A tryptophan on a β-strand lies in the middle of the binding site on RsfS, the bacterial ribosomal silencing factor. Aromatic residues from a helix flank it on one side, and acidic groups from strands and loops lie on the other. The binder was a 92-residue miniprotein that faced this surface with two helices and its N-terminal loop.

Target sequence: MTSDELVKKIADLALDKKAKQITILNLKEIIDYADYFILMTGESSLQIKAISDHIEDELAKQGIKAYSKEGYDYLRWVLLDYVDVVVHIFNHETREFYGIERLYADAKMELITEEEL

Starting binder: RDREARVRGRLILLIEVILQLARILRRFLRDPSDPENRRKAREALVLLMDVIEMLRRRLREAPGEGSPVVSRARRVFREAVSIRRDAAEALQ

Predicted structure:
């Protein structure tokens, strides 16, 4: 599965669990250690856990395992590292404080919206 | 992806996140009576502990001396520990 296909799959899985503000940062021409960051917001620790678990469980069914997982003990910032795609799951305030979008302001950004709205 | 590039990339990310949290804490330390600065400092301290632990773990996995990014990460780690202590004291 290419990084382009993987990041889109992750976005769909995040929507399954009602993740908000799903944002894809295209890093291919900016850094040499990932193709994409995909950022999303969960409204509670429980939802952050549900989003994280769903992404991992569904990708594992396709033989895709994260290289590492961080922040799962705290559920304020969960990072799932799929090497070419890095998933960031925040609560709202943590996302504001960390400002990852501002760090990569040069990246082409794609916002994923709920089409049924 | 090259292992060195992945290690470097994660360290850069953690450094930058720590620097954002430190900026919030330094603003609080300059004007600690401001209610919004105090509110943000309390949250930033919780978050800084998370990222300090992430950075500590990554520094164990990147034991190389002489790498510029590792040297910077160790300096930022020490600064993060120091500002956490100062901000926690000022919040009391």
């Amino acid at each position: 599965m290419t990084s382009d296909e993987l990041v889109k799959k992750i976005a769909d899985l995040a929507l399954d669990k009602k993740a908000k503000q799903i944002t894809i940062l295209n890093l291919k021409e900016i850094i040499d250690y990932a193709d994409y960051f995909i950022l999303m917001t969960g409204e509670s620790s429980l939802q952050i856990k549900a989003i994280s678990d769903h992404i991992e469980d569904e990708l594992a069914k396709q033989g895709i395992k994260a290289y590492s997982k961080e922040g799962y003990d705290y559920l304020r910032w969960v990072l799932l590292d799929y090497v070419d795609v890095v998933v960031h799951i925040f609560n709202h305030e943590t996302r504001e404080f960390y400002g990852i979008e501002r760090l990569y302001a040069d990246a082409k950004m794609e916002l994923i919206t709920e089409e049924e709205l | 992806r090259d292992r060195e590039a992945r290690v470097r990339g994660r360290l850069i990310l953690l450094i930058e996140v720590i620097l954002q949290l430190a900026r919030i804490l330094r603003r609080f330390l300059r004007d600690p009576s401001d209610p919004e600065n105090r509110r943000k400092a309390r949250e930033a301290l919780v978050l800084l502990m998370d990222v300090i632990e992430m950075l500590r773990r990554r520094l164990r996995e990147a034991p190389g001396e002489g790498s510029p990014v590792v040297s910077r990460a160790r300096r930022v780690f020490r600064e993060a520990v120091s500002i956490r202590r100062d901000a926690a004291e000022a919040l009391q």

All structures and outcomes here came from computer prediction, and none was checked by experiment. Substitutions always refer to the binder, and each candidate was built from and compared with the current lead, initially the starting design.

The first candidate, L21P with R27A, ranked higher and became the current lead. Proline in helix 1 rested against target F97 and Y98, as leucine had, while position 27 stayed clear of the interface. Binder R1 and R10 gained hydrogen bonds to the target backbone, although R10 lost its salt bridge to target E70. A small shift in seating may have helped, but neither substitution can be credited alone.

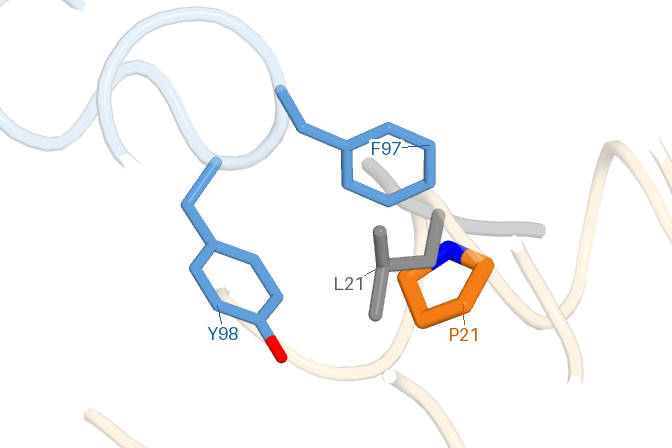
L21P beside target F97 and Y98, with the old side chain gray, the new one orange and target residues blue. Only one of the repeated predictions is pictured each time, with dashes for its possible hydrogen bonds; the description keeps to bonds found in a majority of the models.

Combining R1E, R10Y and P21F was predicted to destabilize the complex greatly. Binder R1 had formed salt bridges with target D35 and D84 and hydrogen bonds to the backbone of D32 and A34. Glutamate, probably repelled by this acidic patch, held none of them. Tyrosine at 10 traded a salt bridge with target D81 for a hydrogen bond, while phenylalanine at 21 kept proline's aromatic partners.

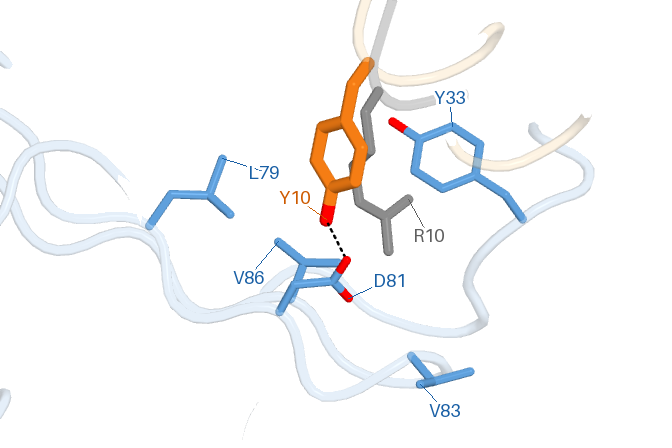
R10Y with target Y33, L79, D81, V83 and V86.

R6P together with L14R ranked far lower. Proline, which can distort a helix, gave up arginine's contact with target V83, and binder R1 lost its backbone hydrogen bonds. Arginine at 14 found a salt bridge with target E70, but at the expense of leucine's nonpolar contact with W77.

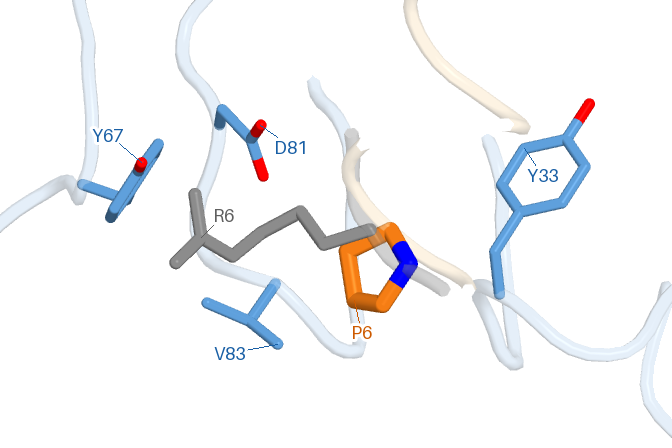
R6P near target Y33, Y67, D81 and V83.

A large predicted destabilization followed R1A, A44V and R57Q. Alanine at 1 only grazed target D32, leaving the arginine's network unmade. In helix 2, valine at 44 fitted more closely against target F97, while glutamine at 57 lost the salt bridge to E70. The missing charge pairs probably outweighed the extra packing.

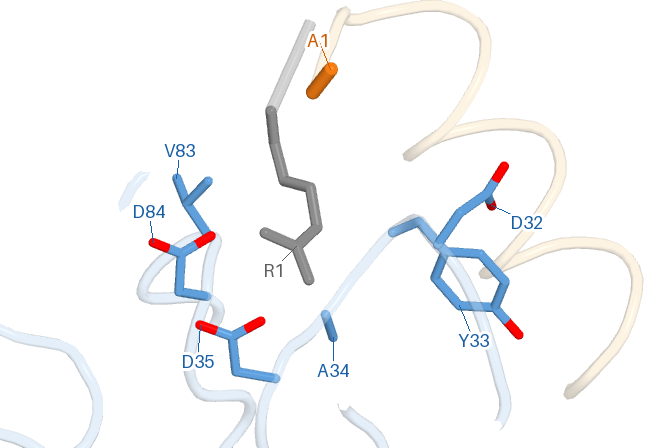
R1A among target D32, Y33, A34, D35, V83 and D84.

The candidate carrying R6F, L47N and M54I ranked much lower. Phenylalanine at 6 extended its reach to target Y67 and D81, but isoleucine at 54 missed W77, which binder L14 also lost. Asparagine at 47 kept leucine's contacts with target F97 and Y98, yet a polar amide may have been a poor match for those rings.

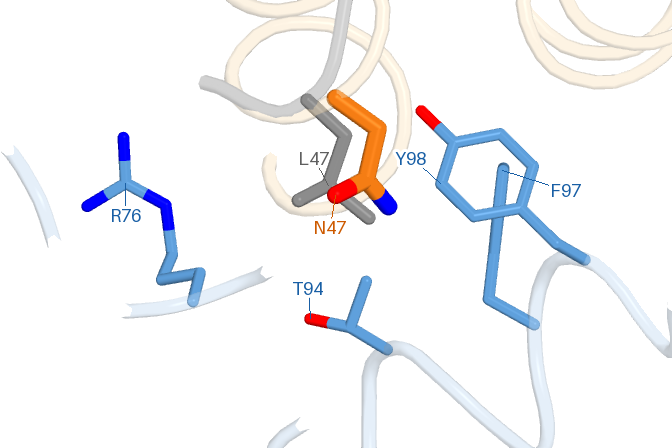
L47N with target R76, T94, F97 and Y98.

R6L and D50N were predicted to destabilize the complex sharply. Leucine preserved the contact with target V83. Asparagine at 50 lay against target Y74 but, being neutral, could not continue aspartate's salt bridge with R76. That loss was a plausible cause, though binder R1 also dropped a backbone hydrogen bond.

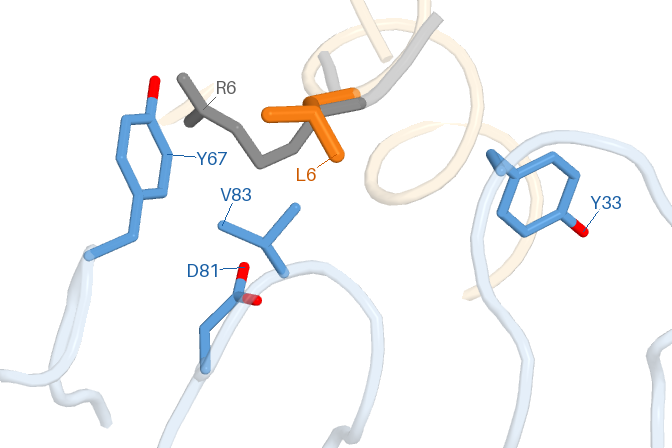
R6L near target Y33, Y67, D81 and V83.

With L13V, L47V and D50N, the design ranked far lower, and the model could not place it reliably on the target. In the current lead, these positions had met target F37, the F97/Y98 pair and R76, respectively. Shortening both leucines while removing the charge may have weakened several supports at once.

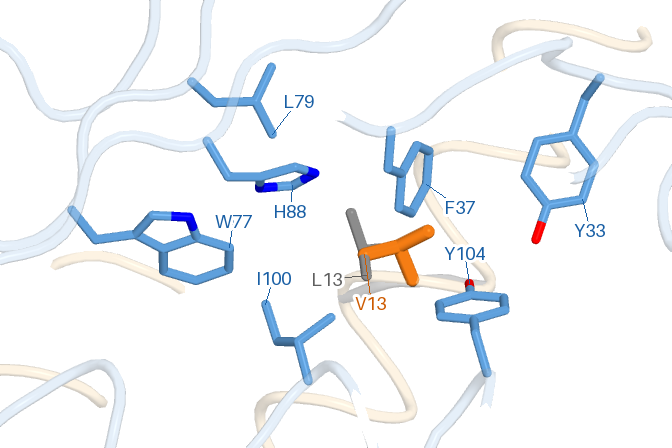
L13V with target Y33, F37, W77, L79, H88, I100 and Y104.

The pair R57N and R58K was predicted to stabilize the complex and was carried forward. Both arginines in helix 2 had formed salt bridges with target E70. Asparagine now hydrogen-bonded to it, lysine lay loosely near target Y67, S68 and D81, and binder E61 gained a hydrogen bond to Y67. Relief of crowding between long cations might explain the gain, though the contacts did not establish this.

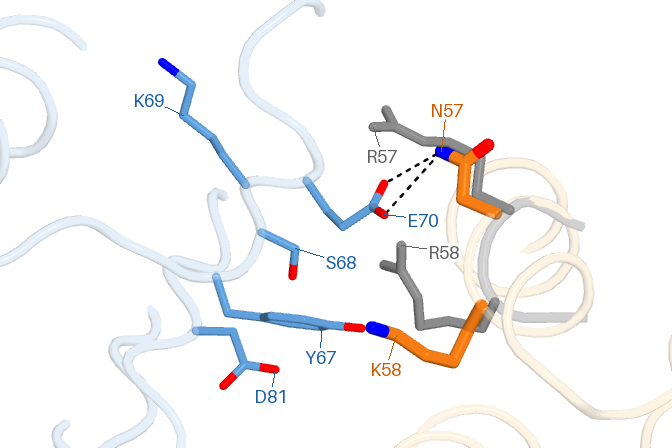
R57N and R58K beside target Y67, S68, K69, E70 and D81.

P21R with E61D ranked lower. Arginine at 21 added a hydrogen bond to the backbone of target F97 but brought its positive charge close to target R102. The shorter aspartate at 61 no longer reached target Y67. Either the repulsion or the lost hydrogen bond could have contributed.

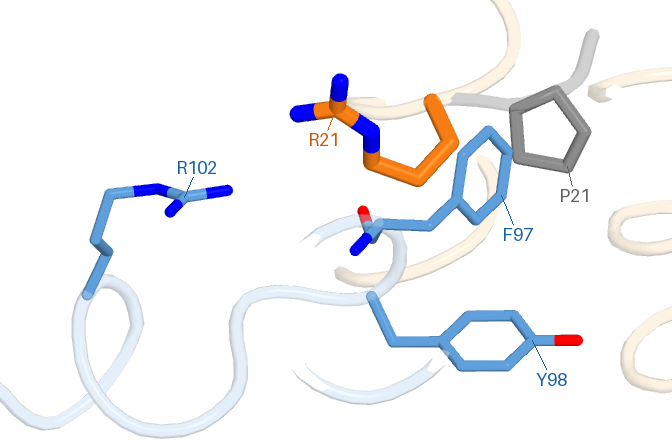
P21R near target F97, Y98 and R102.

M49Q and N57R left the ranking about level, so the current lead stayed. Position 49 was out of contact with either side chain, and arginine at 57 restored the salt bridge to target E70. That glutamate appeared equally well served by a charge pair or by asparagine's hydrogen bond.

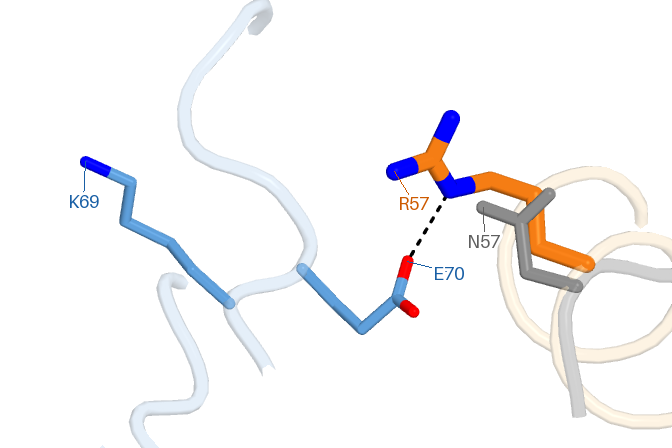
N57R beside target K69 and E70.

Introducing R10V and K58S was predicted to destabilize the complex. Binder R10 had paired with target D81 and hydrogen-bonded to the backbone of Y33 and V83, none of which valine's side chain could do. Serine at 58 replaced one set of faint contacts with another, making position 10 the likelier source of the loss.

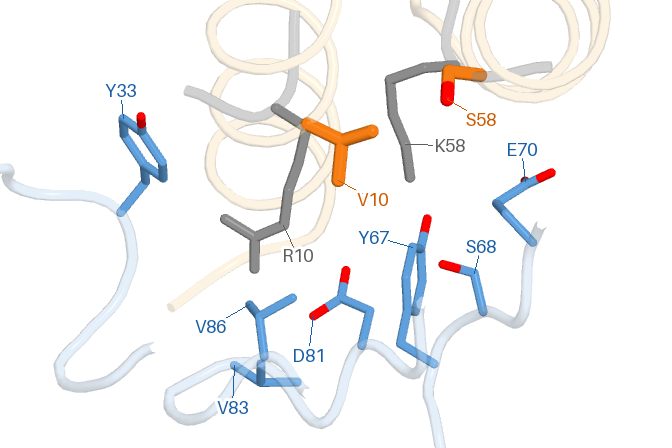
R10V and K58S with target Y33, Y67, S68, E70, D81, V83 and V86.

A5L, R6V and I24K together ranked higher, and this candidate took over as the current lead. Leucine at 5 settled against target D32 and Y33, where alanine had only brushed Y33. Valine at 6 made lighter contact than arginine, and lysine at 24 still lay along target F97. Better coverage of the Y33 loop was a reasonable explanation, although no substitution was tested alone.

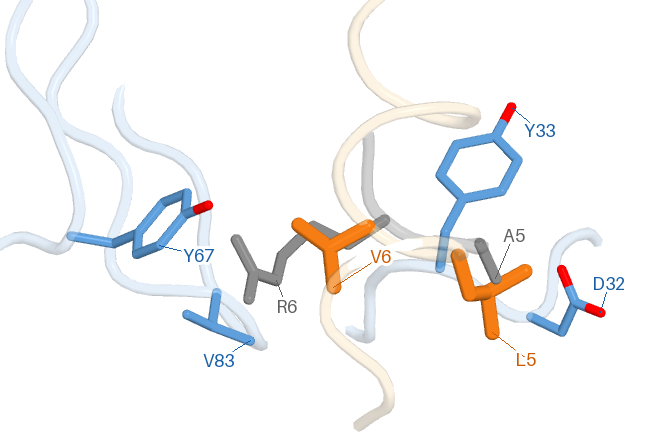
R6V and A5L near target D32, Y33, Y67 and V83.

The candidate with L13Q and N57M ranked far lower. The binder shifted, and glutamine at 13 met target W77 in place of leucine's partners, F37 and Y104. Methionine at 57 lost target E70, and binder L5 and R10 both lost contacts with Y33. Putting a polar group among aromatic rings may have unseated helix 1.

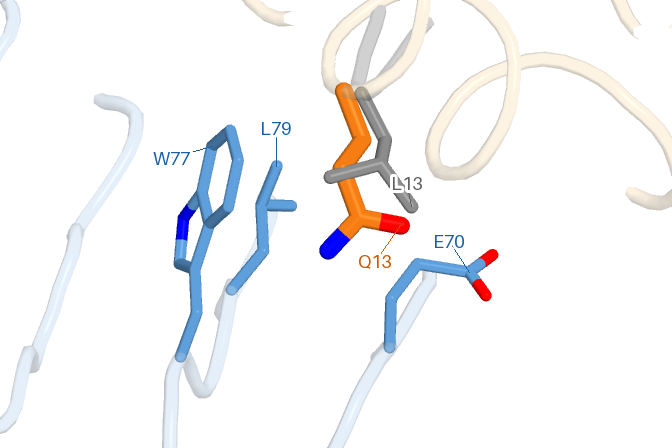
L13Q with target E70, W77 and L79, the old binder overlaid on the new pose.

Predicted stability fell with L5A, D50T and K58Y. Tyrosine at 58 leaned on target Y67 and hydrogen-bonded to S68 and D81. These additions apparently did not make up for alanine's weaker contact with the target's Y33 loop and threonine's loss of the R76 salt bridge.

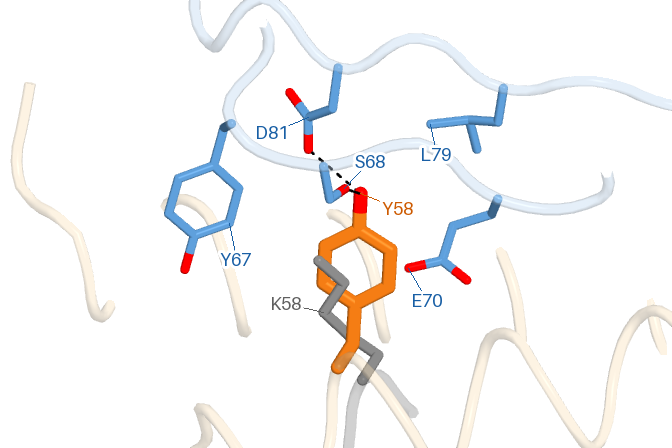
K58Y with target Y67, S68, E70, L79 and D81.

R1L, D50E and V51I were predicted to destabilize the complex severely. Leucine at 1 moved to target Y67 and V83, abandoning D35 and D84. Glutamate at 50 kept the salt bridge to target R76, and isoleucine at 51 still met Y98. The loss of binder R1 was therefore the most evident liability.

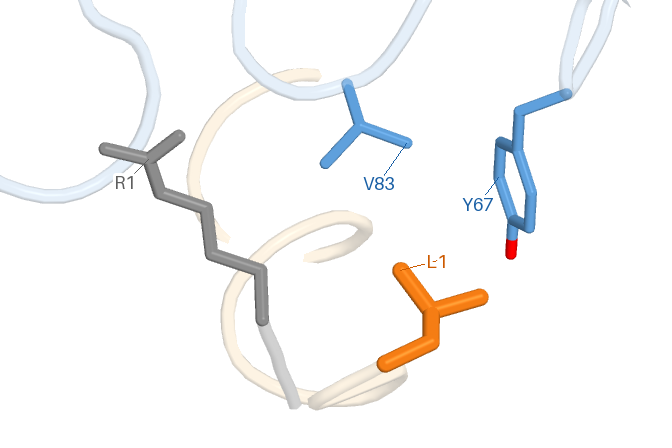
R1L near target Y67 and V83, the old binder overlaid on the new pose.

The combination of G9Y, E43N and V51I ranked much lower. Tyrosine at 9 gained contact with target Y33, asparagine at 43 remained marginal, and isoleucine at 51 kept Y98. Elsewhere, binder L5, Q20 and A44 lost contacts, and binder E61 approached the like charge of target E70. Added bulk may have disturbed the fit, but the contacts pointed to no single cause.

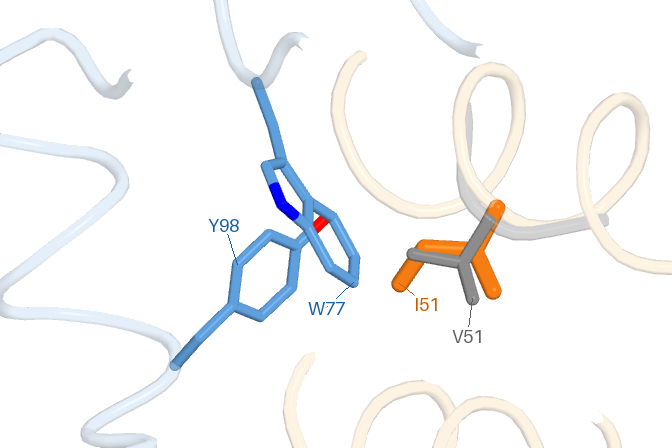
V51I beside target W77 and Y98.

R1L, V17R and M54H ranked far lower, with the binder in a different pose. Leucine at 1 and histidine at 54 had no lasting partners, so the R1 salt bridges and methionine's contacts with target E70 and W77 were gone. Arginine at 17 still met target W77 and Y98 but lost I100, and its charge probably suited this nonpolar patch poorly.

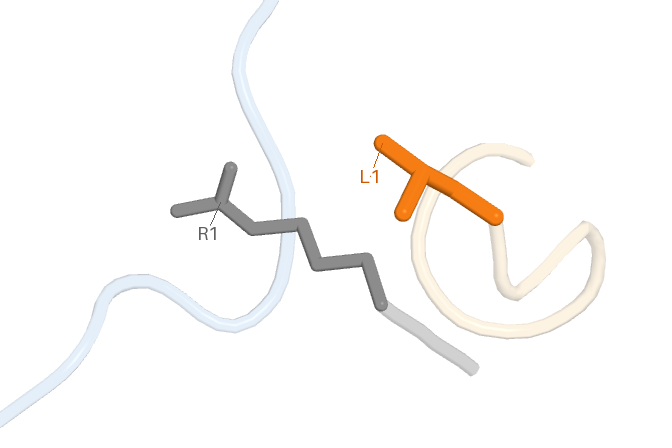
R1L with the old binder overlaid on the new pose and no target residue near enough to draw.

Predicted stability was essentially unchanged by E16K, V46E and N57R, and they were not kept. Position 16 switched from target L103 to Y104, glutamate at 46 formed a salt bridge with target R76, and arginine at 57 formed one with E70. Such pairs at the rim may gain little because water competes for the charges.

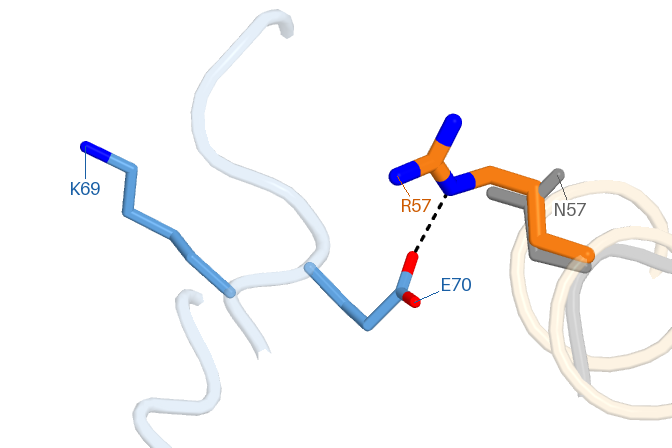
N57R with target K69 and E70.

R1L, R10W and I12V ranked far lower and yielded no dependable pose. Binder I12 had only skimmed target Y33, whereas R1 and R10 had supplied salt bridges to D35, D84 and D81 along with backbone hydrogen bonds. Removing both arginines probably left this end of the binder without an anchor.

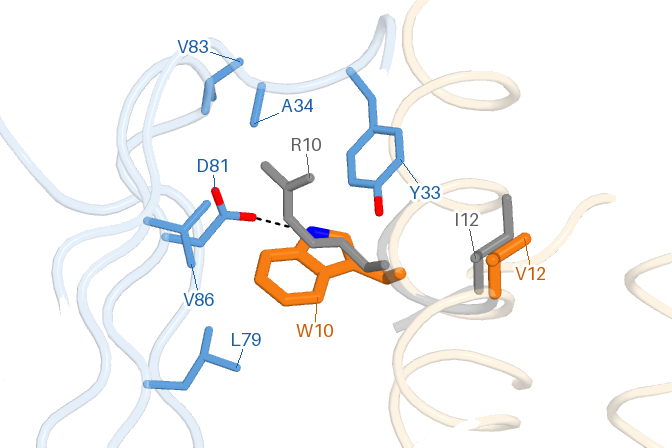
R10W and I12V with target Y33, A34, L79, D81, V83 and V86.

The best design overall carried A5L, R6V, L21P, I24K, R27A, R57N and R58K. It ranked far higher than the start, and its interface was predicted with confidence.

Final binder: RDRELVVRGRLILLIEVILQPARKLRAFLRDPSDPENRRKAREALVLLMDVIEMLRNKLREAPGEGSPVVSRARRVFREAVSIRRDAAEALQ

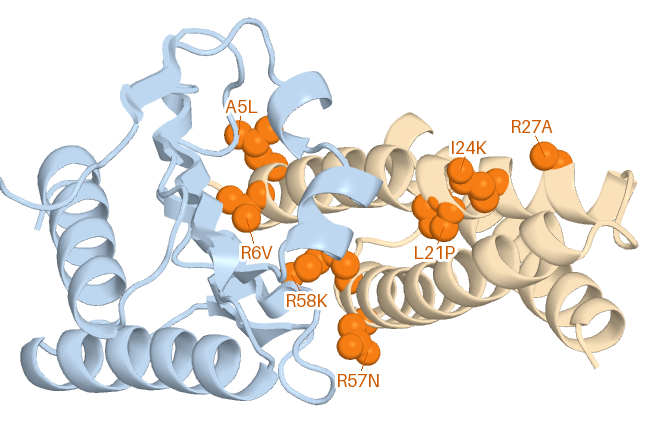
The whole final complex, with the target pale blue, the binder pale orange and side chains that differ from the start as orange spheres.

The predictions favored arginine at binder positions 1 and 10, where it could pair with target D35, D84 and D81 and hydrogen-bond to the loop backbones. Every candidate lacking either arginine ranked lower, although each carried other changes too. Nearby, leucine at 5 covered target Y33, with valine beside it at 6.

Across the middle, the predictions favored nonpolar binder side chains: L13 against target F37 and Y104, L14, V17 and M54 around W77, and P21, L47 and V51 on the F97/Y98 surface. Binder D50 supplied a negative charge for target R76, and either asparagine or arginine at 57 suited target E70.

The changes to avoid, by these predictions, were removing the anchoring charges, shortening the central leucines or putting polar groups in the aromatic patch. A positive charge near target R102 and extra bulk at binder 9 or 51 also appeared only in lower-ranked candidates, while added salt bridges at the rim brought no clear predicted benefit.